# Designing a nanobody against a GGDEF domain-containing protein

Target, from an Actinomycetota bacterium: MATQEELSTDEARIAELKGQIDELRLENGTLRLQLDVLSSTDIVTGLPNTNGILQTLDSVVARHNRAGEAFGVMLVRVPAIATIGEHHGRAGVNDALRHAGALIAAGLRRLDMVGRLDDSAFLAVLPMLDEAGCDTVVTRLSKLLASVPMTFERDRLEMKPQITIALSAPGVDLGSQIIVGRVLEKSDEPGDDGVQIFKLSA

Starting nanobody: QVQLVESGGGLVQPGGRLRLSCAASGFTGPIYFMQWYRQSPGTERELVAAIFVEIGRTDYGDSVKGRFTISRDNAKTTVYLEMNSLKPEDTATYYCSAYSNGRLYWGRGTQVTVSS

A model of the two together, with the target as the first chain:
Amino acid sequence: MATQEELSTDEARIAELKGQIDELRLENGTLRLQLDVLSSTDIVTGLPNTNGILQTLDSVVARHNRAGEAFGVMLVRVPAIATIGEHHGRAGVNDALRHAGALIAAGLRRLDMVGRLDDSAFLAVLPMLDEAGCDTVVTRLSKLLASVPMTFERDRLEMKPQITIALSAPGVDLGSQIIVGRVLEKSDEPGDDGVQIFKLSA
Amino acid sequence: QVQLVESGGGLVQPGGRLRLSCAASGFTGPIYFMQWYRQSPGTERELVAAIFVEIGRTDYGDSVKGRFTISRDNAKTTVYLEMNSLKPEDTATYYCSAYSNGRLYWGRGTQVTVSS
């Protein structure tokens, strides 16, 4: 049996190694974001990456500000992906992203575009969207994600989405990054409904 | 421990300038997006500036556009807000916020007071 001093030294070494692993994981994730800036496509999912979806948002915002065309911005969070990562690591996260991303894209209109935002969320740009359209897309996405569960190894995972939609409003001219900030803030508010729809305001 | 620490607030005369800093530490995942909010007593929080940290894309609320500039250091662990041509209406507590690991983190805030 190891002495109490030997056990304490081993515990300190384990904590140090865990810290090193966390730091390497952070660096790896940051490098992947930097590589994504060099392109417009997410290698894992084949969807637009963050830079690619922001370029689409710029175009839609410009049309709204110039010609009054309505649009929506939708954040789809899938918390189950984080749970998969805890139990199955990067491979599980990547498979879940591919699965959820494919279903979200399949549930959107041809004019819509969805891209990957991070390890558990997607950002979509929805041209010509009104309140009735929000109800339609929310229902369709919720149904698709629920009806096609993911299995990873022995785990069967329900892909229940949390959906936040910002709708444009006449005369409200905002930049793309401000719009994203408002969607993120709204999505972080407490509540259990899983769906939030709001109109952009000045 | 995840921390966002704002600094650089203070008392300044109308037309003056201040530079706020937000130092991020302890994050276990990439920081995708950072923002500056402000709030005066009795009002709702106002988003005044935002940056996609790695992409470098920035944006501003209408009330501060042309007067405020958001930027980051080369290490991308600190975000700044340069505030010029300050008005009494800019008086508020300024909060830094960061999006990482699927959620928002908030700093404690720093007070900016613009008064003659």
């Amino acid at each position: 049996m190891a002495t109490q001093e030997e056990l304490s030294t081993d515990e300190a070494r384990i904590a140090e190694l865990k810290g090193q692993i966390d730091e390497l994981r952070l660096e790896n994730g940051t490098l992947r974001l930097q590589l994504d800036v060099l392109s417009s496509t997410d290698i894992v999912t084949g969807l637009p990456n963050t830079n690619g979806i922001l370029q689409t948002l710029d175009s839609v915002v410009a049309r709204h500000n110039r010609a009054g065309e309505a649009f929506g911005v939708m954040l789809v969070r899938v918390p189950a992906i984080a749970t998969i990562g805890e139990h199955h690591g990067r491979a599980g996260v990547n498979d879940a992203l591919r699965h959820a991303g494919a279903l979200i894209a399949a549930g959107l209109r041809r004019l819509d575009m969805v891209g990957r935002l991070d390890d558990s969320a997607f950002l979509a740009v929805l041209p010509m969207l009104d309140e009735a359209g929000c109800d339609t897309v929310v229902t369709r996405l919720s149904k698709l994600l629920a009806s096609v569960p993911m299995t990873f190894e022995r785990d069967r995972l329900e892909m229940k989405p949390q959906i936040t939609i910002a709708l444009s409003a006449p005369g409200v001219d905002l930049g793309s990054q401000i719009i994203v900030g408002r969607v993120l803030e709204k999505s972080d508010e407490p509540g259990d409904d899983g769906v939030q729809i709001f109109k952009l305001s000045a | 421990q995840v921390q966002l620490v704002e600094s650089g607030g203070g008392l300044v005369q109308p037309g003056g300038r201040l530079r706020l800093s937000c130092a991020a530490s302890g994050f276990t995942g990439p920081i995708y997006f950072m923002q500056w909010y402000r709030q005066s007593p009795g009002t709702e929080r106002e988003l005044v500036a935002a940056i996609f940290v790695e992409i470098g894309r920035t944006d501003y609320g209408d009330s501060v556009k042309g007067r405020f500039t958001i930027s980051r250091d080369n290490a991308k662990t600190t975000v700044y807000l340069e505030m010029n041509s300050l008005k009494p209406e800019d008086t508020a507590t300024y909060y830094c916020s960061a999006y990482s690991n699927g959620r928002l983190y908030w700093g404690r805030g720093t007070q900016v007071t613009v008064s003659s």

The site is mostly helical, with hydrophobic residues such as target Leu33, Leu54 and Leu184 among polar and charged neighbours. All structures and binding effects here are inferred by computation, not observed. Numbering is sequential along each chain, rather than by an antibody scheme. Each round alters the parent, the best nanobody so far, and residues are the nanobody's unless marked as the target's.

## Round 1

In the model, do serine in place of Gly29, threonine in place of Pro30 and serine in place of Gly102 tighten or loosen the complex?

Prediction: They tighten it, and this becomes the parent. Positions 29 and 30 lose their contacts, including proline's with target Gly29 and Leu33. In CDR3, Ser102 keeps the backbone hydrogen bond to target Arg77 and adds bonds to target Asp118 and Ser120, which may outweigh that loss.

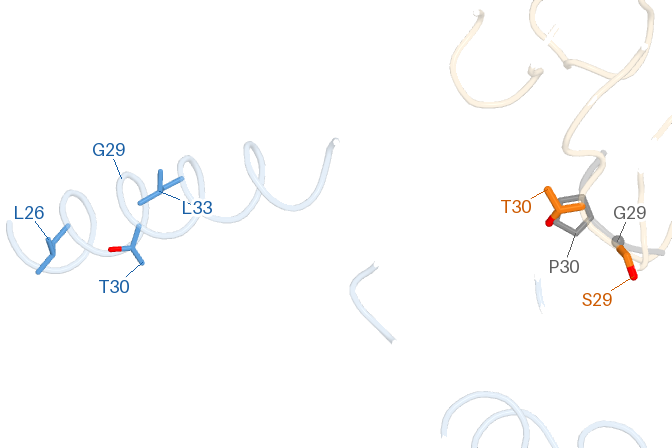
Ser29 and Thr30 near target Leu26, Gly29 and Leu33, with old side chains gray, new ones orange and target residues blue. Throughout, dashed lines are the polar contacts of just the one model drawn; only those that persist from model to model count as bonds in the text.

## Round 2

How do phenylalanine in place of Tyr32, histidine in place of Arg57, isoleucine in place of Thr58 and glycine in place of Ser102 look for binding?

Prediction: Very poor, with no reliable pose. In CDR2, the parent's Arg57 forms a salt bridge with target Asp58. Histidine, shorter and mostly uncharged, probably cannot replace it.

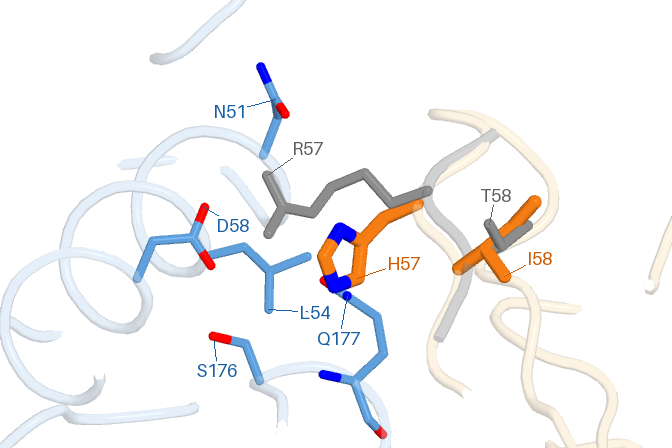
His57 and Ile58, overlaid on the parent's pose, near target Asp58 and Gln177.

## Round 3

Do serine in place of Phe33 and leucine in place of Ile55 improve binding?

Prediction: Yes, and both are kept. Leu55 contacts target Thr50 as well as Asn51. However, Ser33 gives up the ring's packing against target Gln177, Gly181 and Leu184, and hydrogen bonds disappear elsewhere, so the contacts do not readily explain the gain.

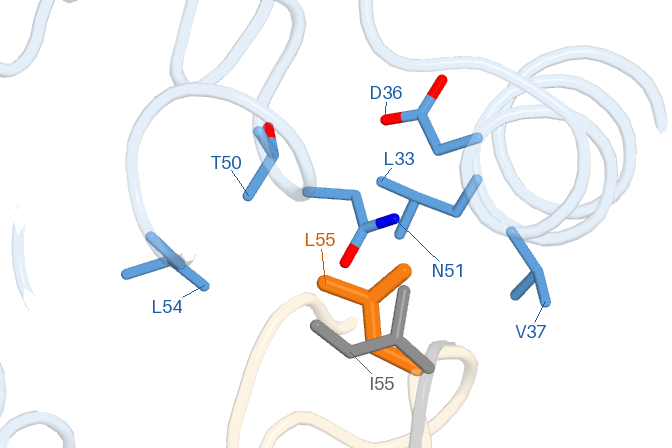
Leu55 near target Thr50 and Asn51, with the old nanobody overlaid on the new pose.

## Round 4

Do arginine in place of Tyr32, alanine in place of Ser33, leucine in place of Tyr99 and serine in place of Arg103 tighten or loosen the modelled complex?

Prediction: They loosen it greatly, leaving no dependable pose. Both tyrosines lie against target Asp118 in the parent, and Tyr99 also meets target Leu117 and Leu184. Losing their rings may remove important packing.

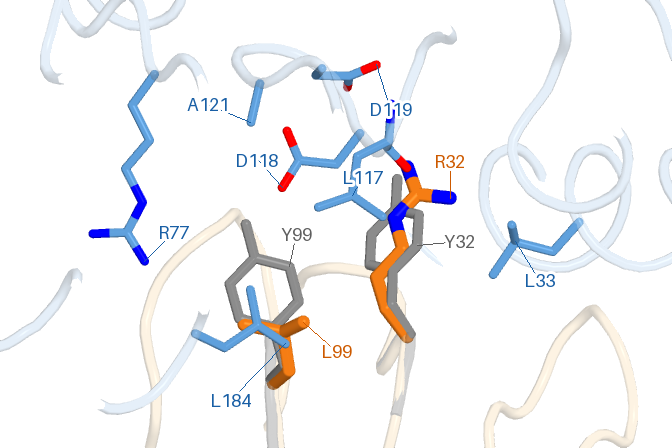
Arg32 and Leu99, overlaid on the parent's pose, near target Leu117, Asp118 and Leu184.

## Round 5

How do isoleucine in place of Tyr32, phenylalanine in place of Ser33, proline in place of Glu54 and glycine in place of Leu55 look for binding?

Prediction: Promising; binding improves, giving a new parent. The restored Phe33 now nestles among target Leu54, Leu117, Val180 and Leu184, a hydrophobic patch suited to its ring. Thr30 gains hydrogen bonding to target Thr30. Together these may offset the lighter contacts of Ile32, Pro54 and Gly55.

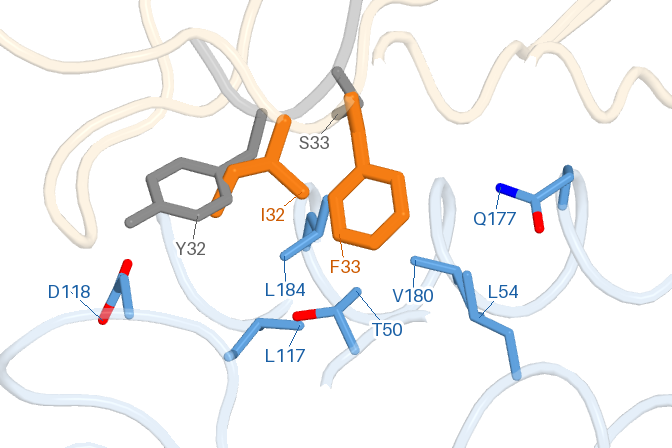
Ile32 and Phe33 near target Leu54, Leu117, Val180 and Leu184.

## Round 6

Do tryptophan in place of Phe27, valine in place of Ala50, isoleucine in place of Phe52 and asparagine in place of Asp59 improve binding?

Prediction: No, it is far worse, and the pose is uncertain. The parent's Phe52 rests on target Thr50 and Leu54, while Asp59 hydrogen-bonds to the backbone of target Ser176 and Gln177. Backbone NH groups at a helix's start suit a negative charge, which asparagine lacks.

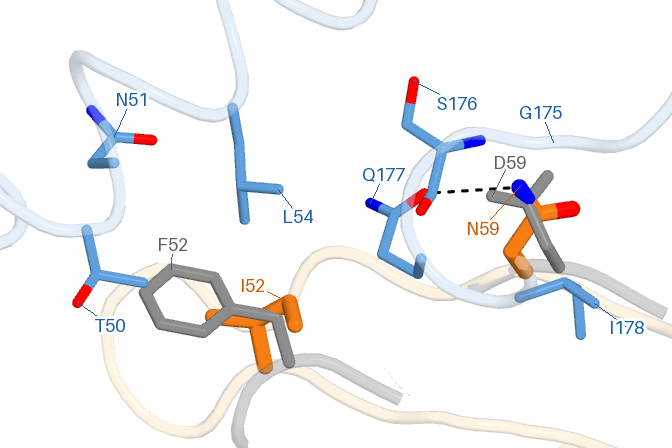
Ile52 and Asn59 near target Thr50, Leu54, Ser176 and Gln177.

## Round 7

In the model, do glycine in place of Arg57 and leucine in place of Tyr99 tighten or loosen the complex?

Prediction: They loosen it sharply, with no trustworthy pose. Glycine cannot supply arginine's salt bridge or its hydrogen bonds to target Asn51 and Leu54, and leucine lacks tyrosine's ring. Either loss could be responsible.

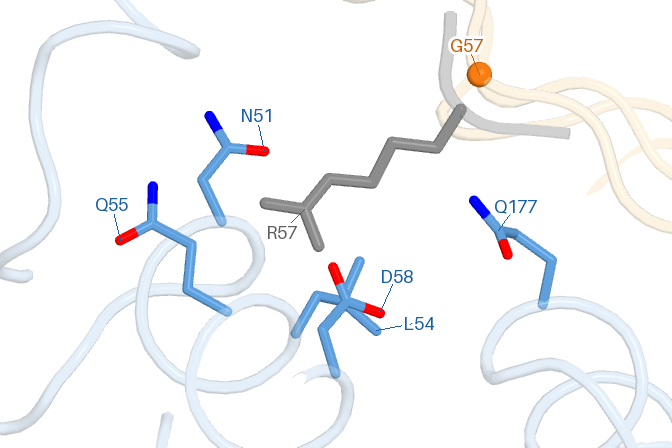
Gly57 near target Asn51, Leu54 and Asp58.

## Round 8

How do methionine in place of Phe27 and tyrosine in place of Asp59 look for binding?

Prediction: Very poor; no convincing pose emerges. Phe27 only grazes target Leu26, so suspicion falls on replacing the compact, charged Asp59 with a bulky ring.

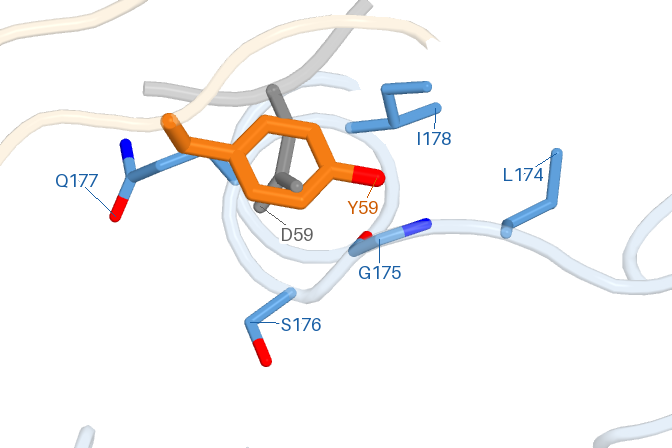
Tyr59 near target Gly175, Ser176 and Gln177.

## Round 9

Do tryptophan in place of Phe33 and tyrosine in place of Ser102 improve binding?

Prediction: No, they make it worse. Trp33 keeps the hydrophobic contacts and adds a hydrogen bond to target Gln177. Tyr102 trades its hydrogen bonds for packing around target Asp118, and the lost backbone bonds may be the cost.

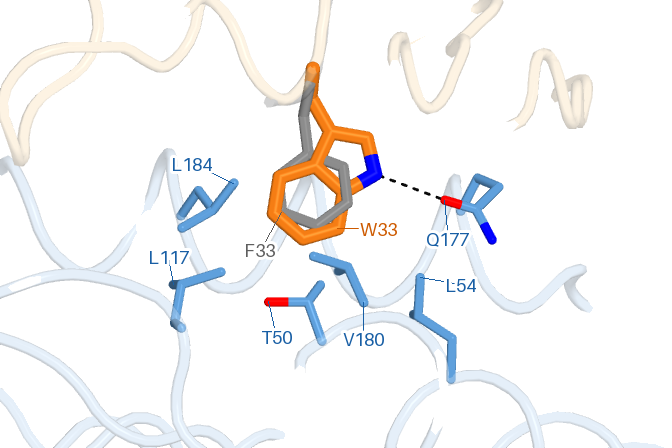
Trp33 near target Leu54, Leu117, Gln177 and Leu184.

## Round 10

Do serine in place of Thr30, valine in place of Ile51, serine in place of Gly55 and asparagine in place of Thr58 tighten or loosen the modelled complex?

Prediction: Neither; it is essentially unchanged, and the parent stays. Ser30 preserves hydrogen bonding to target Thr30, Ser55 settles against target Val37, and positions 51 and 58 still only brush target Gln177.

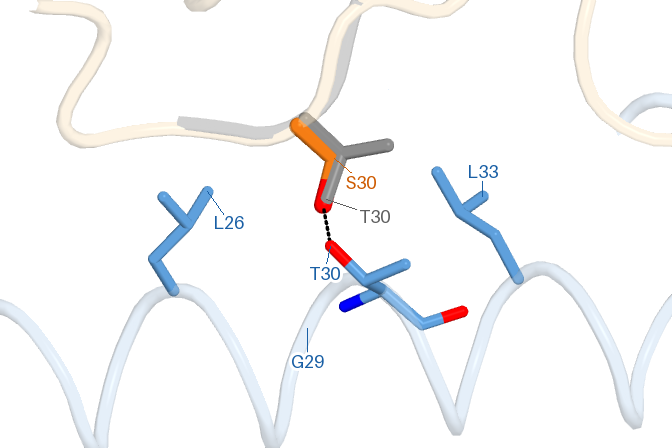
Ser30 near target Thr30 and Leu33.

## Round 11

How do leucine in place of each of Thr30, Thr58 and Asp59, and histidine in place of Phe52, look for binding?

Prediction: Very poor, without a credible pose. Leucine side chains cannot make the hydrogen bonds of Thr30 or Asp59, and polar histidine may suit target Leu54 less well than phenylalanine does.

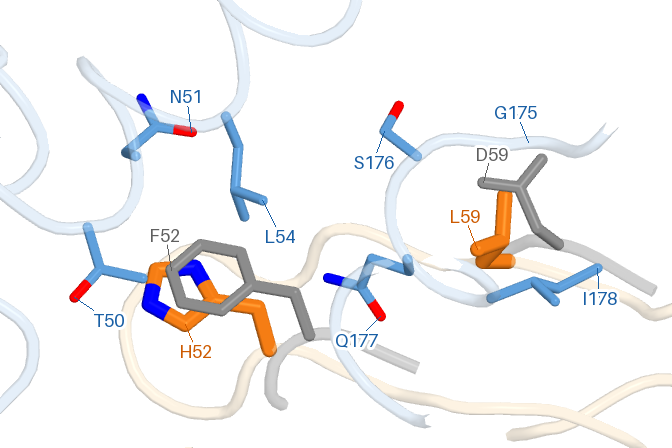
His52 and Leu59 near target Thr50, Leu54, Ser176 and Gln177.

## Round 12

Do alanine in place of Pro54 and threonine in place of Asp59 improve binding?

Prediction: No, it is much worse, with no reliable pose. Pro54 rests on target Leu33 and may stiffen CDR2, but the loss of charge at position 59 is again a likely cause.

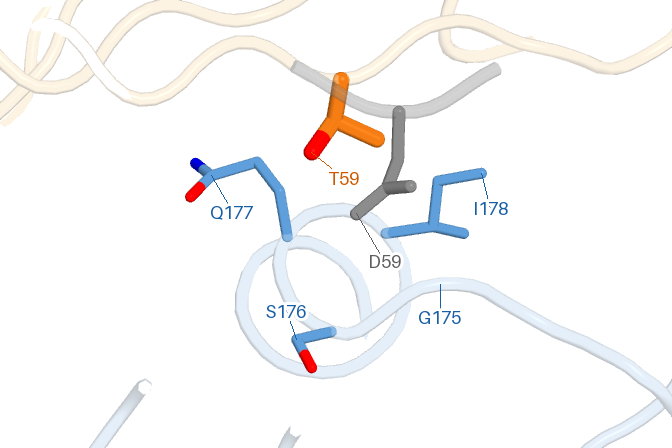
Thr59 near target Gly175, Ser176 and Gln177.

## Round 13

In the model, do valine in place of both Ile32 and Phe33, and glycine in place of Ser102, tighten or loosen the complex?

Prediction: They loosen it greatly. Val32 packs against target Leu117, but Val33 merely skims target Leu184, vacating the hydrophobic patch. Gly102 retains only backbone hydrogen bonds, and Thr30 loses its bonds to target Thr30.

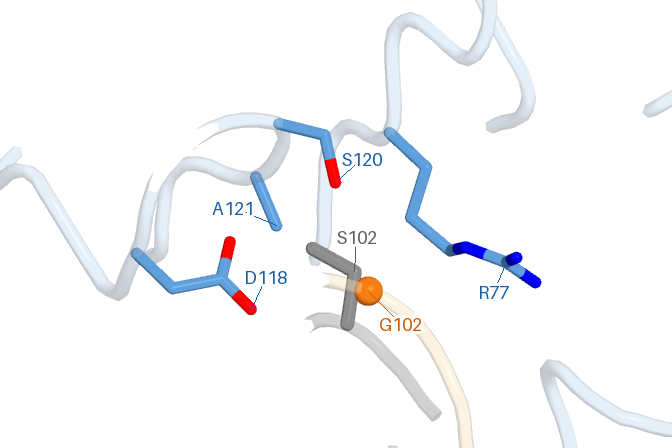
Gly102 near target Arg77, Asp118 and Ser120.

## Round 14

How do phenylalanine in place of Tyr99 and glycine in place of Ser102 look for binding?

Prediction: Unremarkable, with binding about the same, so the parent stays. Phe99 packs against target Ala121 and Leu184, Gly102 keeps its backbone bonds, and Asn101 gains one to target Asp118. Both lost hydroxyls seem dispensable, which points to the valines in round 13.

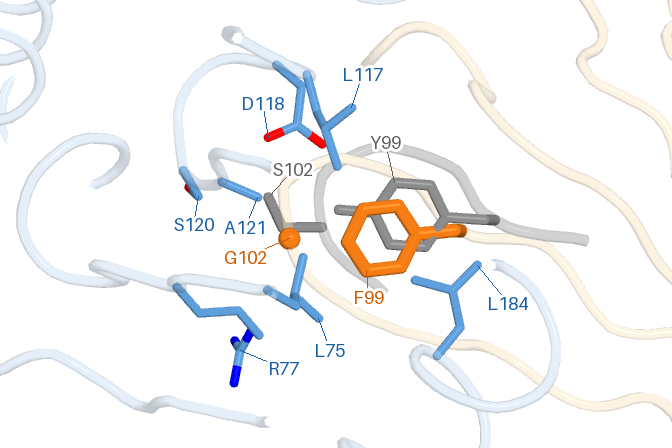
Phe99 and Gly102 near target Arg77, Asp118, Ala121 and Leu184.

## Round 15

Do arginine in place of Thr28, leucine in place of Ile32, glutamate in place of Asp59 and glutamine in place of Ser102 improve binding?

Prediction: No, they make it worse. Glu59 keeps the backbone hydrogen bonds, but its longer side chain approaches target Asp58, probably causing repulsion. Thr30 also loses its hydrogen bonds, and Phe33 its contact with target Leu117.

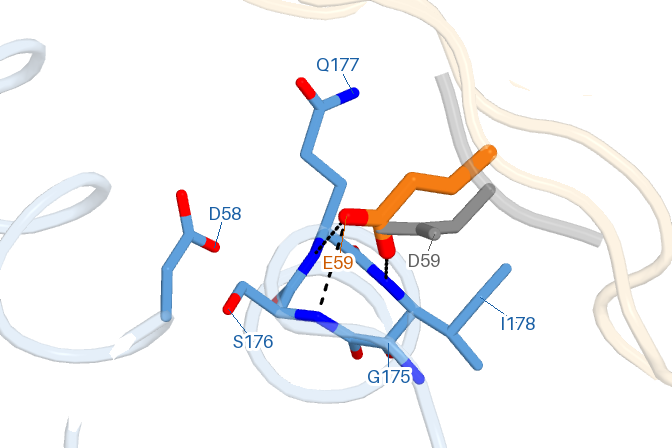
Glu59 near target Asp58, Ser176 and Gln177.

## What the predictions favor

The best design comes from round 5 and carries Ser29, Thr30, Ile32, Pro54, Gly55 and Ser102. It is predicted to bind far better than the start, with a confidently modelled interface.

Final nanobody: QVQLVESGGGLVQPGGRLRLSCAASGFTSTIIFMQWYRQSPGTERELVAAIFVPGGRTDYGDSVKGRFTISRDNAKTTVYLEMNSLKPEDTATYYCSAYSNSRLYWGRGTQVTVSS

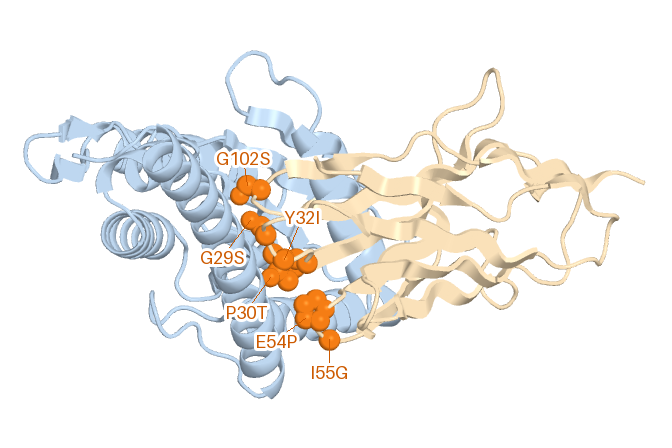
The final complex, target pale blue and nanobody pale orange, with side chains that differ from the start as orange spheres.

Because substitutions come in groups, each position's role is an inference. The predictions favor Arg57 paired with target Asp58, and a short acidic residue, Asp59, against the backbone of target Ser176 and Gln177. Phe33 fills the hydrophobic patch in the final pose, although an earlier parent tolerates serine there. Phe52 covers target Leu54, and position 99 suits either tyrosine or phenylalanine.

Small residues work best at the edges: threonine or serine at 30, and serine or glycine at 102, where the backbone bonds to target Arg77 and Asp118. Framework Arg45, paired with target Glu185, and CDR3 Leu104, against target Leu184, also contribute contacts but go untested.

The models argue against removing the charge at 57 or 59, lengthening Asp59, and using valine at 33, leucine at 99 or a bulky residue at 102.